The target is a 99-residue segment of a Tyr recombinase domain-containing protein from the Terrabacteria group, and the binder is an 80-residue helical minibinder.

Target sequence: MPTEEELKRYYEVVWKAKNFQDMMIVKTLMYTGVRVSELISIKLVDIDFHYCQIRINKGKGSKDRIVPFPQTFKELLAMHADSMKKKQAAYLFESSWKK

Starting binder: SKRRELRRLLRKLRRLVKRMEEKGVDPHGRILPIVDNIARNFREEFEDEDDDEESDYLIEALIRIVKILLSFLQELIRAQ

Backbone model:
């Protein structure tokens, strides 16, 4: 179990990162445990902030599933999702992969 | 090749995470499961070396994410 001081160092390093989207990528992987191929395909419309869950759609021989995320991640994830929505993006991390 | 580059980066990442564990620098004990998840993702979805446009795109995304994790962990170690 990390100590409270280790957690503070972790947050300071993450907060000083110059790329907010990179931080969100890491945090989403940490809190949901999804595969990277699933992460890059998360659509904004598939995130349910009321129930704190994400629908993971996989078209190639896999069935959709629902993964939860913790309530403590809700506000930060919603802030990022709103930013992407204002850019008229369809995907949670669209600018990182599609171009 | 991109697949060869990803394998190299994953090995580097695993070594770095192991060094972090030895030093007691482990953010919530969550980084090693992410590394294992990425490695499994690569084996299950890209083990076949047949190239197509979708495979190359996803492999590039994996490479980027591994590089992000490496940079993040290296900064975490330096912040000691």
């Amino acid at each position: 179990m990390p100590t409270e001081e280790e957690l503070k160092r972790y947050y300071e390093v993450v907060w000083k990162a110059k790329n907010f989207q990179d931080m969100m990528i890491v945090k989403t992987l940490m809190y949901t445990g999804v595969r990277v191929s699933e992460l890059i395909s998360i659509k904004l419309v598939d995130i349910d902030f009321h129930y704190c869950q994400i629908r993971i759609n996989k078209g190639k021989g896999s069935k959709d599933r629902i993964v939860p995320f913790p309530q403590t991640f809700k506000e930060l994830l919603a802030m990022h999702a709103d930013s992407m929505k204002k850019k008229q993006a369809a995907y949670l991390f669209e600018s990182s992969w599609k171009k | 090749s991109k697949r060869r580059e990803l394998r190299r980066l994953l090995r580097k990442l695993r070594r770095l995470v192991k060094r972090m564990e030895e030093k007691g620098v482990d953010p919530h004990g969550r980084i090693l499961p992410i590394v294992d998840n990425i490695a499994r993702n690569f084996r299950e979805e890209f083990e076949d070396e047949d190239d197509d446009e979708e495979s190359d795109y996803l492999i590039e995304a994996l490479i980027r994410i591994v590089k992000i994790l490496l940079s993040f962990l290296q900064e975490l170690i330096r912040a000691q």

The site is largely helical. Target I25, V26, L29, M30, V36 and I40 offer nonpolar surface, bordered by acidic D22, polar R35 and S37, and a loop running from S95 through W97 to K98. The binder meets it mainly through helices 2 and 3. All structures and outcomes here are computational predictions, untested by experiment. Each round applies swaps to the baseline, the best design so far.

## Round 1

I34M and L76I leave in silico performance about level with the starting design, which stays the baseline. Binder M34 rests on target M30 as the isoleucine does, and I76 keeps the leucine's contact with target Y10. Both swaps are conservative, which may explain the tie.

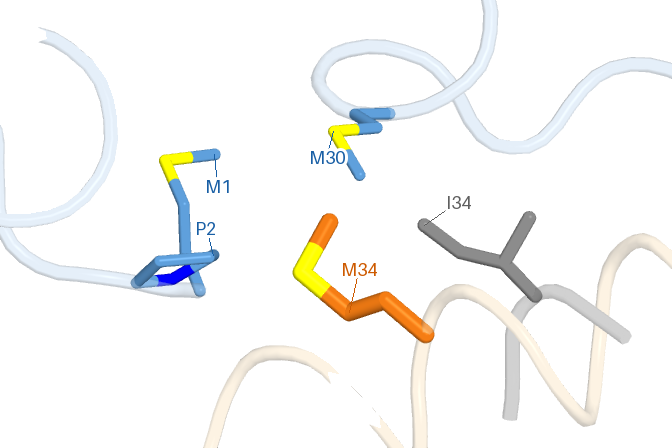
I34M near target P2 and M30, with the old binder laid onto the new pose, the old side chain gray, the new one orange and target residues blue. The close-ups each come from a single predicted structure, whose polar contacts are dashed; the description keeps to bonds found in a majority of the models.

## Round 2

With I38F and E75R, the design again matches the baseline, and neither swap is kept. Binder F38 reaches target L29 and M30, where isoleucine has no steady partner, while R75 only grazes target A17. Binder I34, however, loses target M30, and binder E44 its salt bridge to target R35, so gains and losses may cancel.

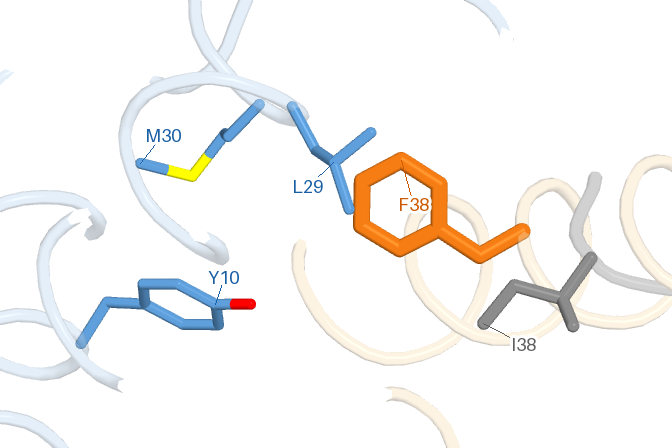
I38F beside target Y10, L29 and M30, with the old binder overlaid on the new pose.

## Round 3

P27T, N41T, I68E and Q80H together underperform by a wide margin in silico, and the variant cannot be placed reliably. In the baseline, binder P27 touches target Y10, N41 hydrogen-bonds to the target V36 backbone, and Q80 has no steady contact. Binder I68 lies against target D22, so a glutamate there could be repelled, though no single swap can be blamed.

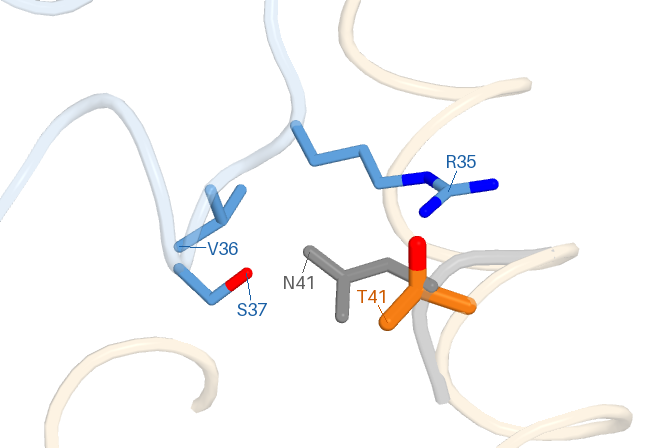
N41T with target R35, V36 and S37, the variant overlaid on the earlier pose.

## Round 4

The combination of V17I, Y57E and L62I outperforms the baseline in silico and replaces it. Binder I62 stays on target V36, and position 17 remains outside the interface. Surprisingly, E57 gives up the tyrosine's packing against target I40, W97 and K98. Elsewhere, binder R30, I34 and I38 gain target E6, P2 and M30 respectively, while binder R64 and I65 lose contacts with the target's S96–W97 stretch. Closer seating of helix 2 may help, but the cause is unresolved.

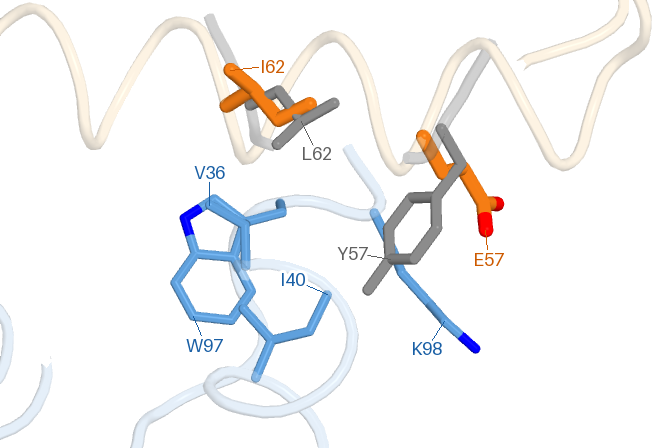
Y57E and L62I with target V36, I40, W97 and K98.

## Round 5

A variant carrying I31W, E44M, I65M and F72S underperforms severely, with no dependable pose. The baseline sets binder I31 on target Y10, I65 on target I25 and V36, and F72 on target V13, V14 and V26, while E44 just brushes target R35. Replacing a well-packed aromatic ring with a small polar serine is one plausible cost among the four swaps.

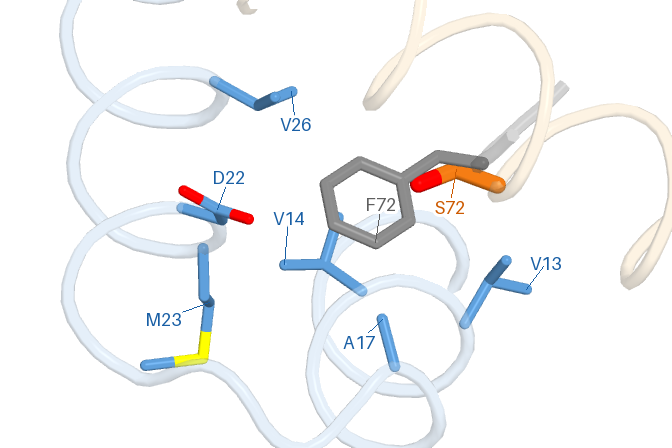
F72S near target V13, V14 and V26, the variant overlaid on the earlier pose.

## Round 6

R30Q, I34L, L58Q and I62Q underperform in silico and are dropped. Binder position 30 lets go of target T3 and E6, and position 34 keeps target M30 but loses P2. Binder Q58 no longer packs against target V36, and Q62 presents a polar amide to that same valine. Glutamines probably suit this nonpolar spot less well than leucine and isoleucine.

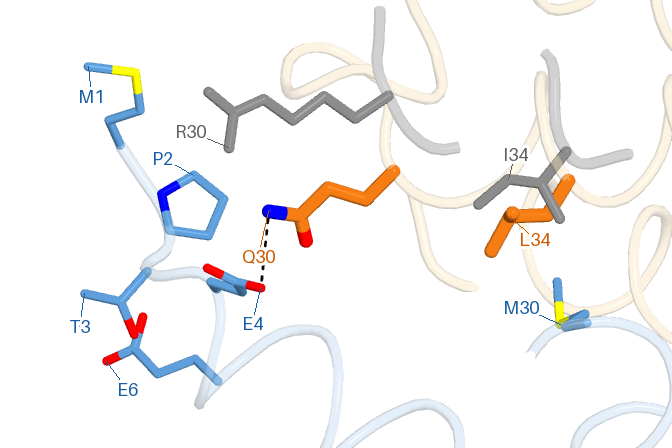
I34L and R30Q with target P2, T3, E6 and M30.

## Round 7

Pairing I31L with R64E gives a design that outperforms the baseline, and both swaps carry forward. Binder position 31 moves from target Y10 to M30. Position 64 trades a salt bridge with target D22 for a hydrogen bond to target S96 and still leans on W97, which binder I65 now regains. A closer fit to this target loop may outweigh the lost ion pair, although L31 could also contribute.

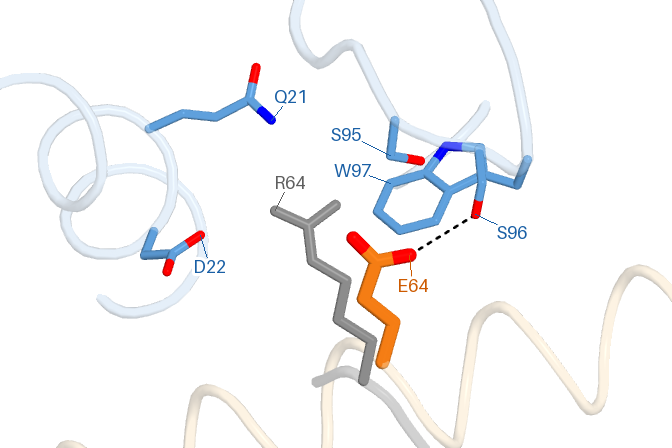
R64E with target D22, S95, S96 and W97.

## Round 8

L31D, I34L and L69R underperform heavily in silico, leaving the binding pose uncertain. Baseline residues L31 and I34 both cover target M30, and L69 sits at the fringe of target V26 and M30. Two swaps thus bring charges toward a hydrophobic surface, where shedding their water would probably be costly.

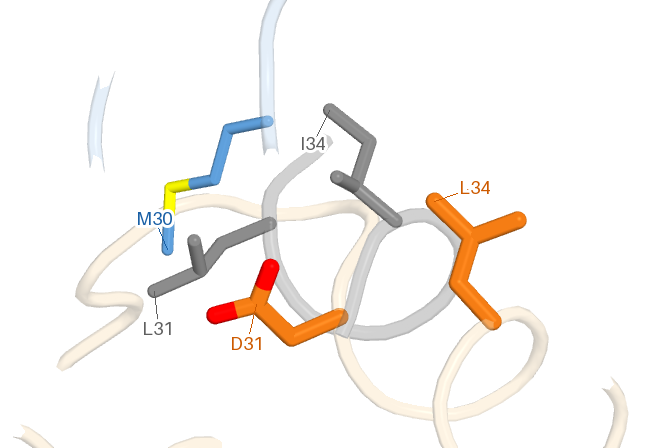
I34L and L31D beside target M30, the variant overlaid on the earlier pose.

## Round 9

With R30A, L32K, I34V and N41E, the design outperforms in silico and becomes the baseline. The pose shifts. Whereas binder N41 only skims target G33, E41 forms a salt bridge with target R35, packs against R35 and V36, and hydrogen-bonds to the S37 side chain and the backbone of V36 and S37. A carboxylate suits such a start of a helix, where backbone NH groups are typically free.

Binder V34 covers target L29 as well as M30, A30 grazes target M30, and K32 has no steady partner. Binder I38 moves onto target V36, E44 pairs with target R35, and E57 reaches target I40. E41 looks the likeliest source of the gain, though it is not tested alone.

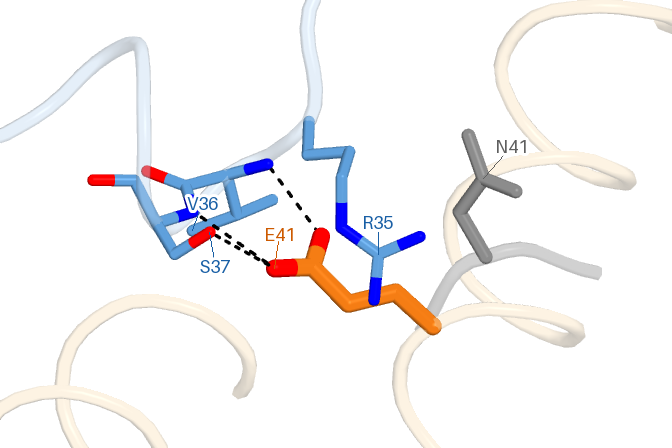
N41E with target R35, V36 and S37, the old binder overlaid on the new pose.

## Round 10

The set A30F, V34K, N37H and F72W underperforms and is not kept. Binder F30 reaches target P2, L7 and Y10, and H37 hydrogen-bonds to the target G33 backbone. Binder W72 adds target Y10, Y11 and M30 to the phenylalanine's W15 and V26. But the pose moves, and packing is lost between binder K34 and target L29, binder I38 and target V36, and binder E41 and target R35. The added bulk may buy peripheral contact at the centre's expense.

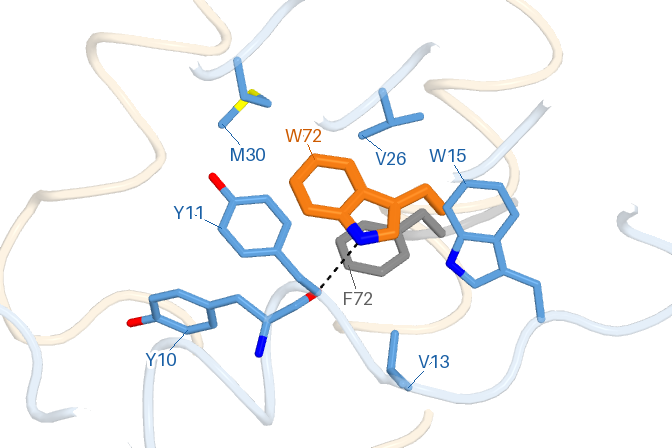
F72W with target Y10, Y11, W15, V26 and M30, the old binder overlaid on the new pose.

## Round 11

D56R with L69I underperforms the baseline in silico. Binder position 56 has no steady contact either way, while I69 barely reaches target V26, against which leucine packs. Binder E57 also loses target I40 and W97, and E64 its hydrogen bond to target S95. Either the altered branching or the charge reversal might unsettle helix 3.

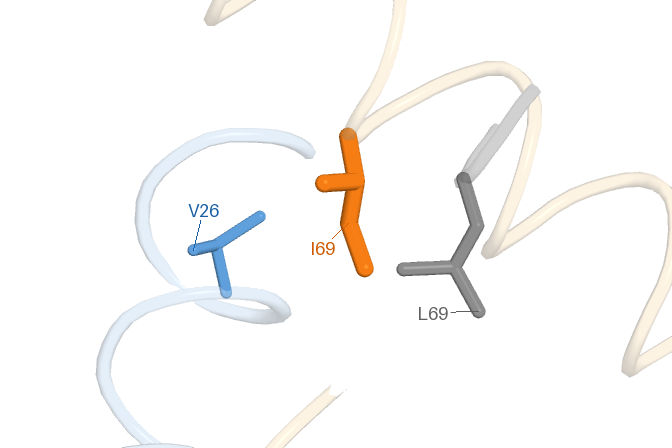
L69I beside target V26.

## Round 12

A61W and I65E cause the design to underperform sharply, and no trustworthy pose emerges. Binder A61 fits against target I40 and W97, and I65 against target I25, V36 and W97. Tryptophan probably crowds the first spot, while glutamate would bury a charge in the second.

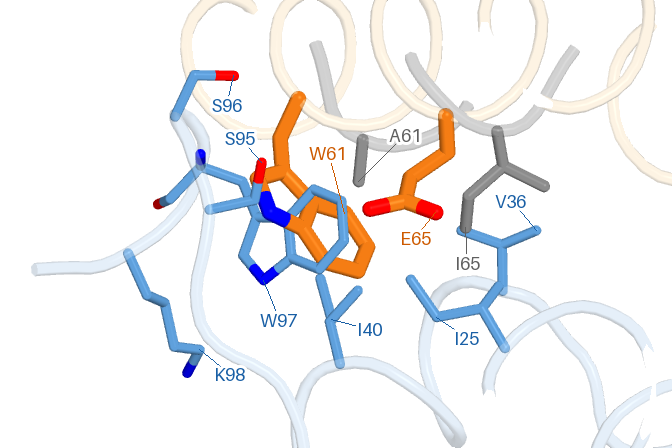
I65E and A61W with target I25, V36, I40 and W97, the variant overlaid on the earlier pose.

## Round 13

Together, V34H, I38V, A61S and I62F underperform in silico, so the baseline stands. Binder H34 gains a hydrogen bond to the target M30 backbone but gives up L29. The other three keep their partners: target V36 for positions 38 and 62, and target I40 and W97 for position 61. Binder E57, L58 and L69 lose target I40, V36 and V26 respectively, suggesting a less snug helix 3.

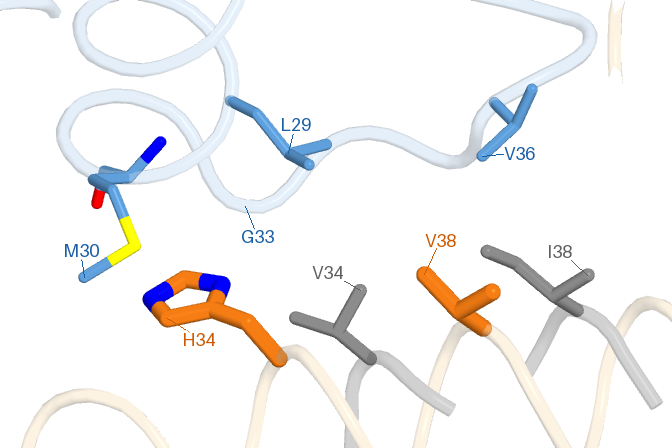
V34H and I38V with target L29, M30, G33 and V36.

## Round 14

The swaps E41L, E45Q and I68R underperform drastically, and the model cannot settle on a pose. Binder E41 and E45 both form salt bridges with target R35, which neither replacement can do, and leucine's side chain cannot hydrogen-bond around target S37. Binder R68 might pair with target D22, where isoleucine packs, but any such benefit fails to rescue the variant.

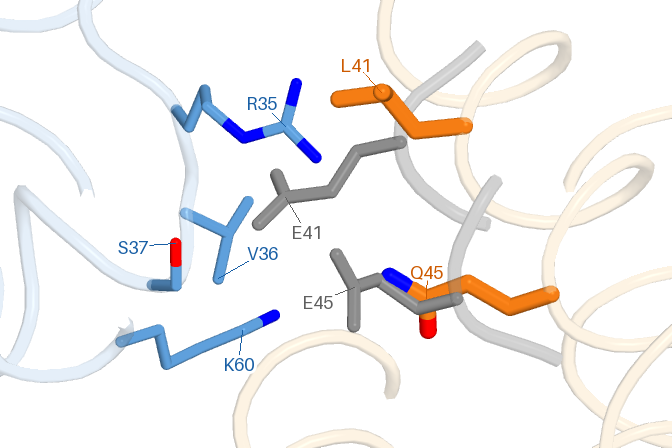
E41L and E45Q with target R35, V36 and S37, the variant overlaid on the earlier pose.

## Round 15

V25I, F42A and L73I perform on a par with the baseline in silico and are not adopted. None of these binder positions steadily touches the target before or after, which fits the tie. Binder E45 loses its salt bridge to target R35, and E57 its contact with target I40, at no evident cost.

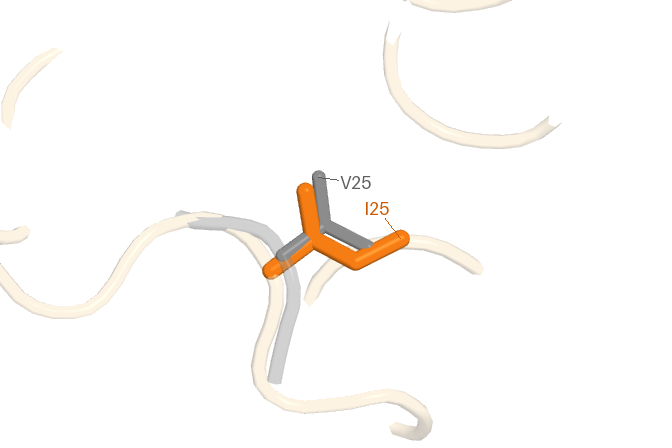
V25I, with the old binder overlaid on the new pose and no target residue close enough to draw.

## Round 16

Combining A61F and I68L, the design underperforms by a large margin. Both residues touch more of the target: binder F61 adds target V36 and L39 to I40 and W97, and L68 adds target V26 to D22. Yet binder E41 loses its salt bridge to target R35, while binder E57 and L58 leave target I40 and V36. The ring may act as a wedge, displacing more valuable interactions.

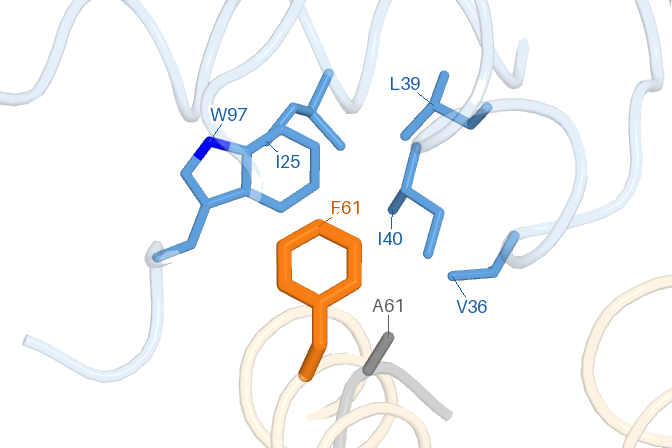
A61F among target V36, L39, I40 and W97.

## Round 17

E41T plus E57D underperforms steeply in silico. Binder T41 keeps only the packing on target V36, without glutamate's salt bridge or hydrogen bonds. Binder D57 loses target I40, W97 and K98, perhaps because it is too short. New hydrogen bonds, from binder N37 to the target G33 and V34 backbone and from binder E45 to target S37, do not compensate.

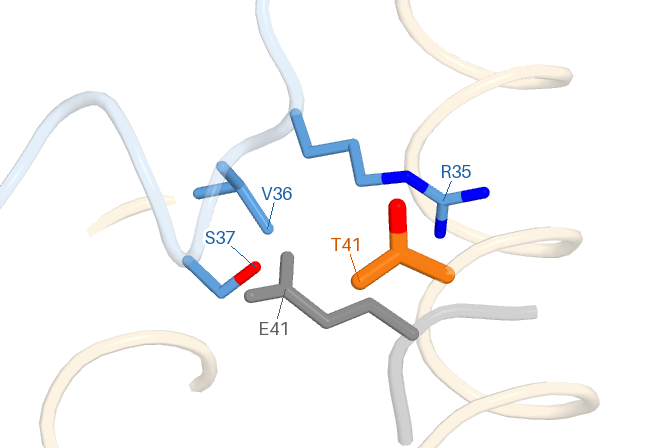
E41T with target R35, V36 and S37.

## Round 18

Introducing A61M and F72L yields a design that underperforms the baseline. Binder M61 retains target I40 and W97, but binder E57 loses both, and binder E41's salt bridge to target R35 disappears, much as with F61. Binder L72 holds target V26 but not W15. Crowding at 61 and loss of the aromatic ring at 72 could each contribute.

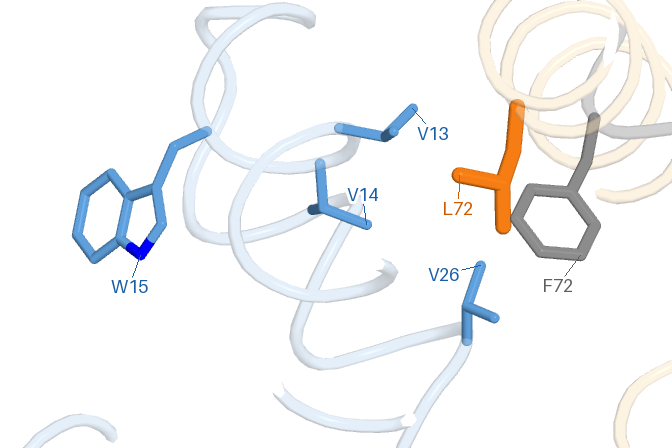
F72L near target V14, W15 and V26.

## Round 19

E41N, L58R, A61S and E64D underperform greatly in silico. Binder N41 hydrogen-bonds to target R35 but forfeits the salt bridge and the bonds to target V36 and S37. Binder R58 leaves target V36, and the shorter D64 loses its hydrogen bonds to target S95 and S96, while S61 keeps alanine's partners. Weakening both polar anchors at once plausibly explains the drop.

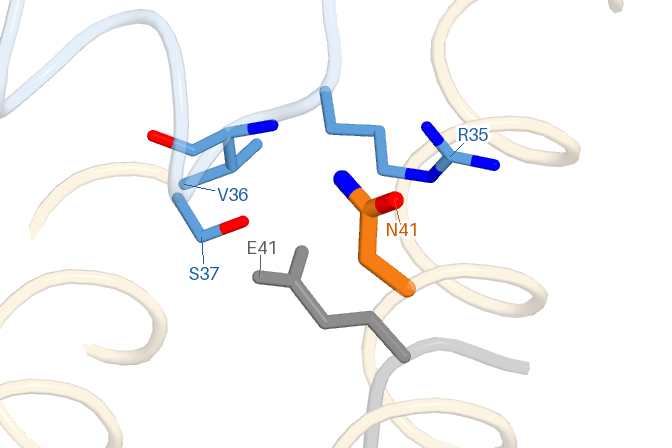
E41N with target R35, V36 and S37.

## The resulting design

The round 9 design is the best overall. It far outperforms the start in silico, has a confidently predicted interface, and carries V17I, R30A, I31L, L32K, I34V, N41E, Y57E, L62I and R64E.

Final binder: SKRRELRRLLRKLRRLIKRMEEKGVDPHGALKPVVDNIAREFREEFEDEDDDEESDELIEAIIEIVKILLSFLQELIRAQ

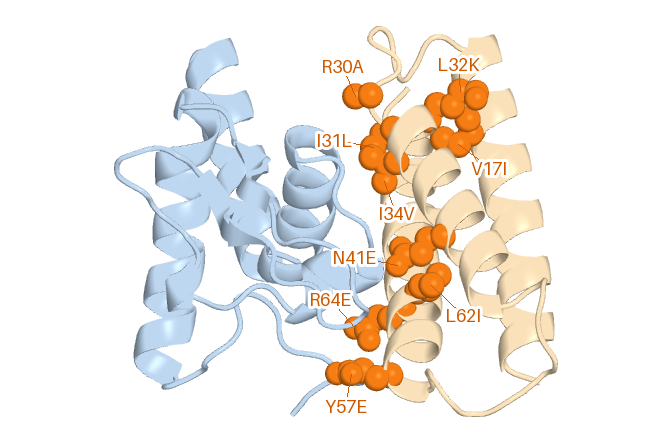
The whole final complex, with the target pale blue, the binder pale orange and side chains that differ from the start as orange spheres.

## What the target wants

The predictions favor a hydrophobic centre between two acidic anchors, although swaps are always tested in groups and individual roles remain inferences. The best-supported anchor is glutamate at binder position 41, which engages target R35, V36 and S37, with binder E44 and E45 also pairing with R35. Once it is in place, every variant replacing it fares far worse. The other is binder E64, long enough to hydrogen-bond to target S95 and S96, with binder E57 nearby along target I40, W97 and K98.

In the centre, the favored side chains are mostly aliphatic. Binder L31 and V34 cover the target's L29–M30 patch, binder I38, L58 and I62 surround target V36, and binder I65 spans target I25, V36 and W97. Binder I68 and L69 meet target D22 and V26, and binder F72 lays its ring against target W15 and V26. Alanine is preferred at binder position 61, against target I40 and W97, as every variant with a larger residue there underperforms, even with serine.

The models argue against charged or polar residues at these hydrophobic positions, against shortening or neutralizing the anchoring glutamates, and against bulk that adds contacts while displacing the central ones.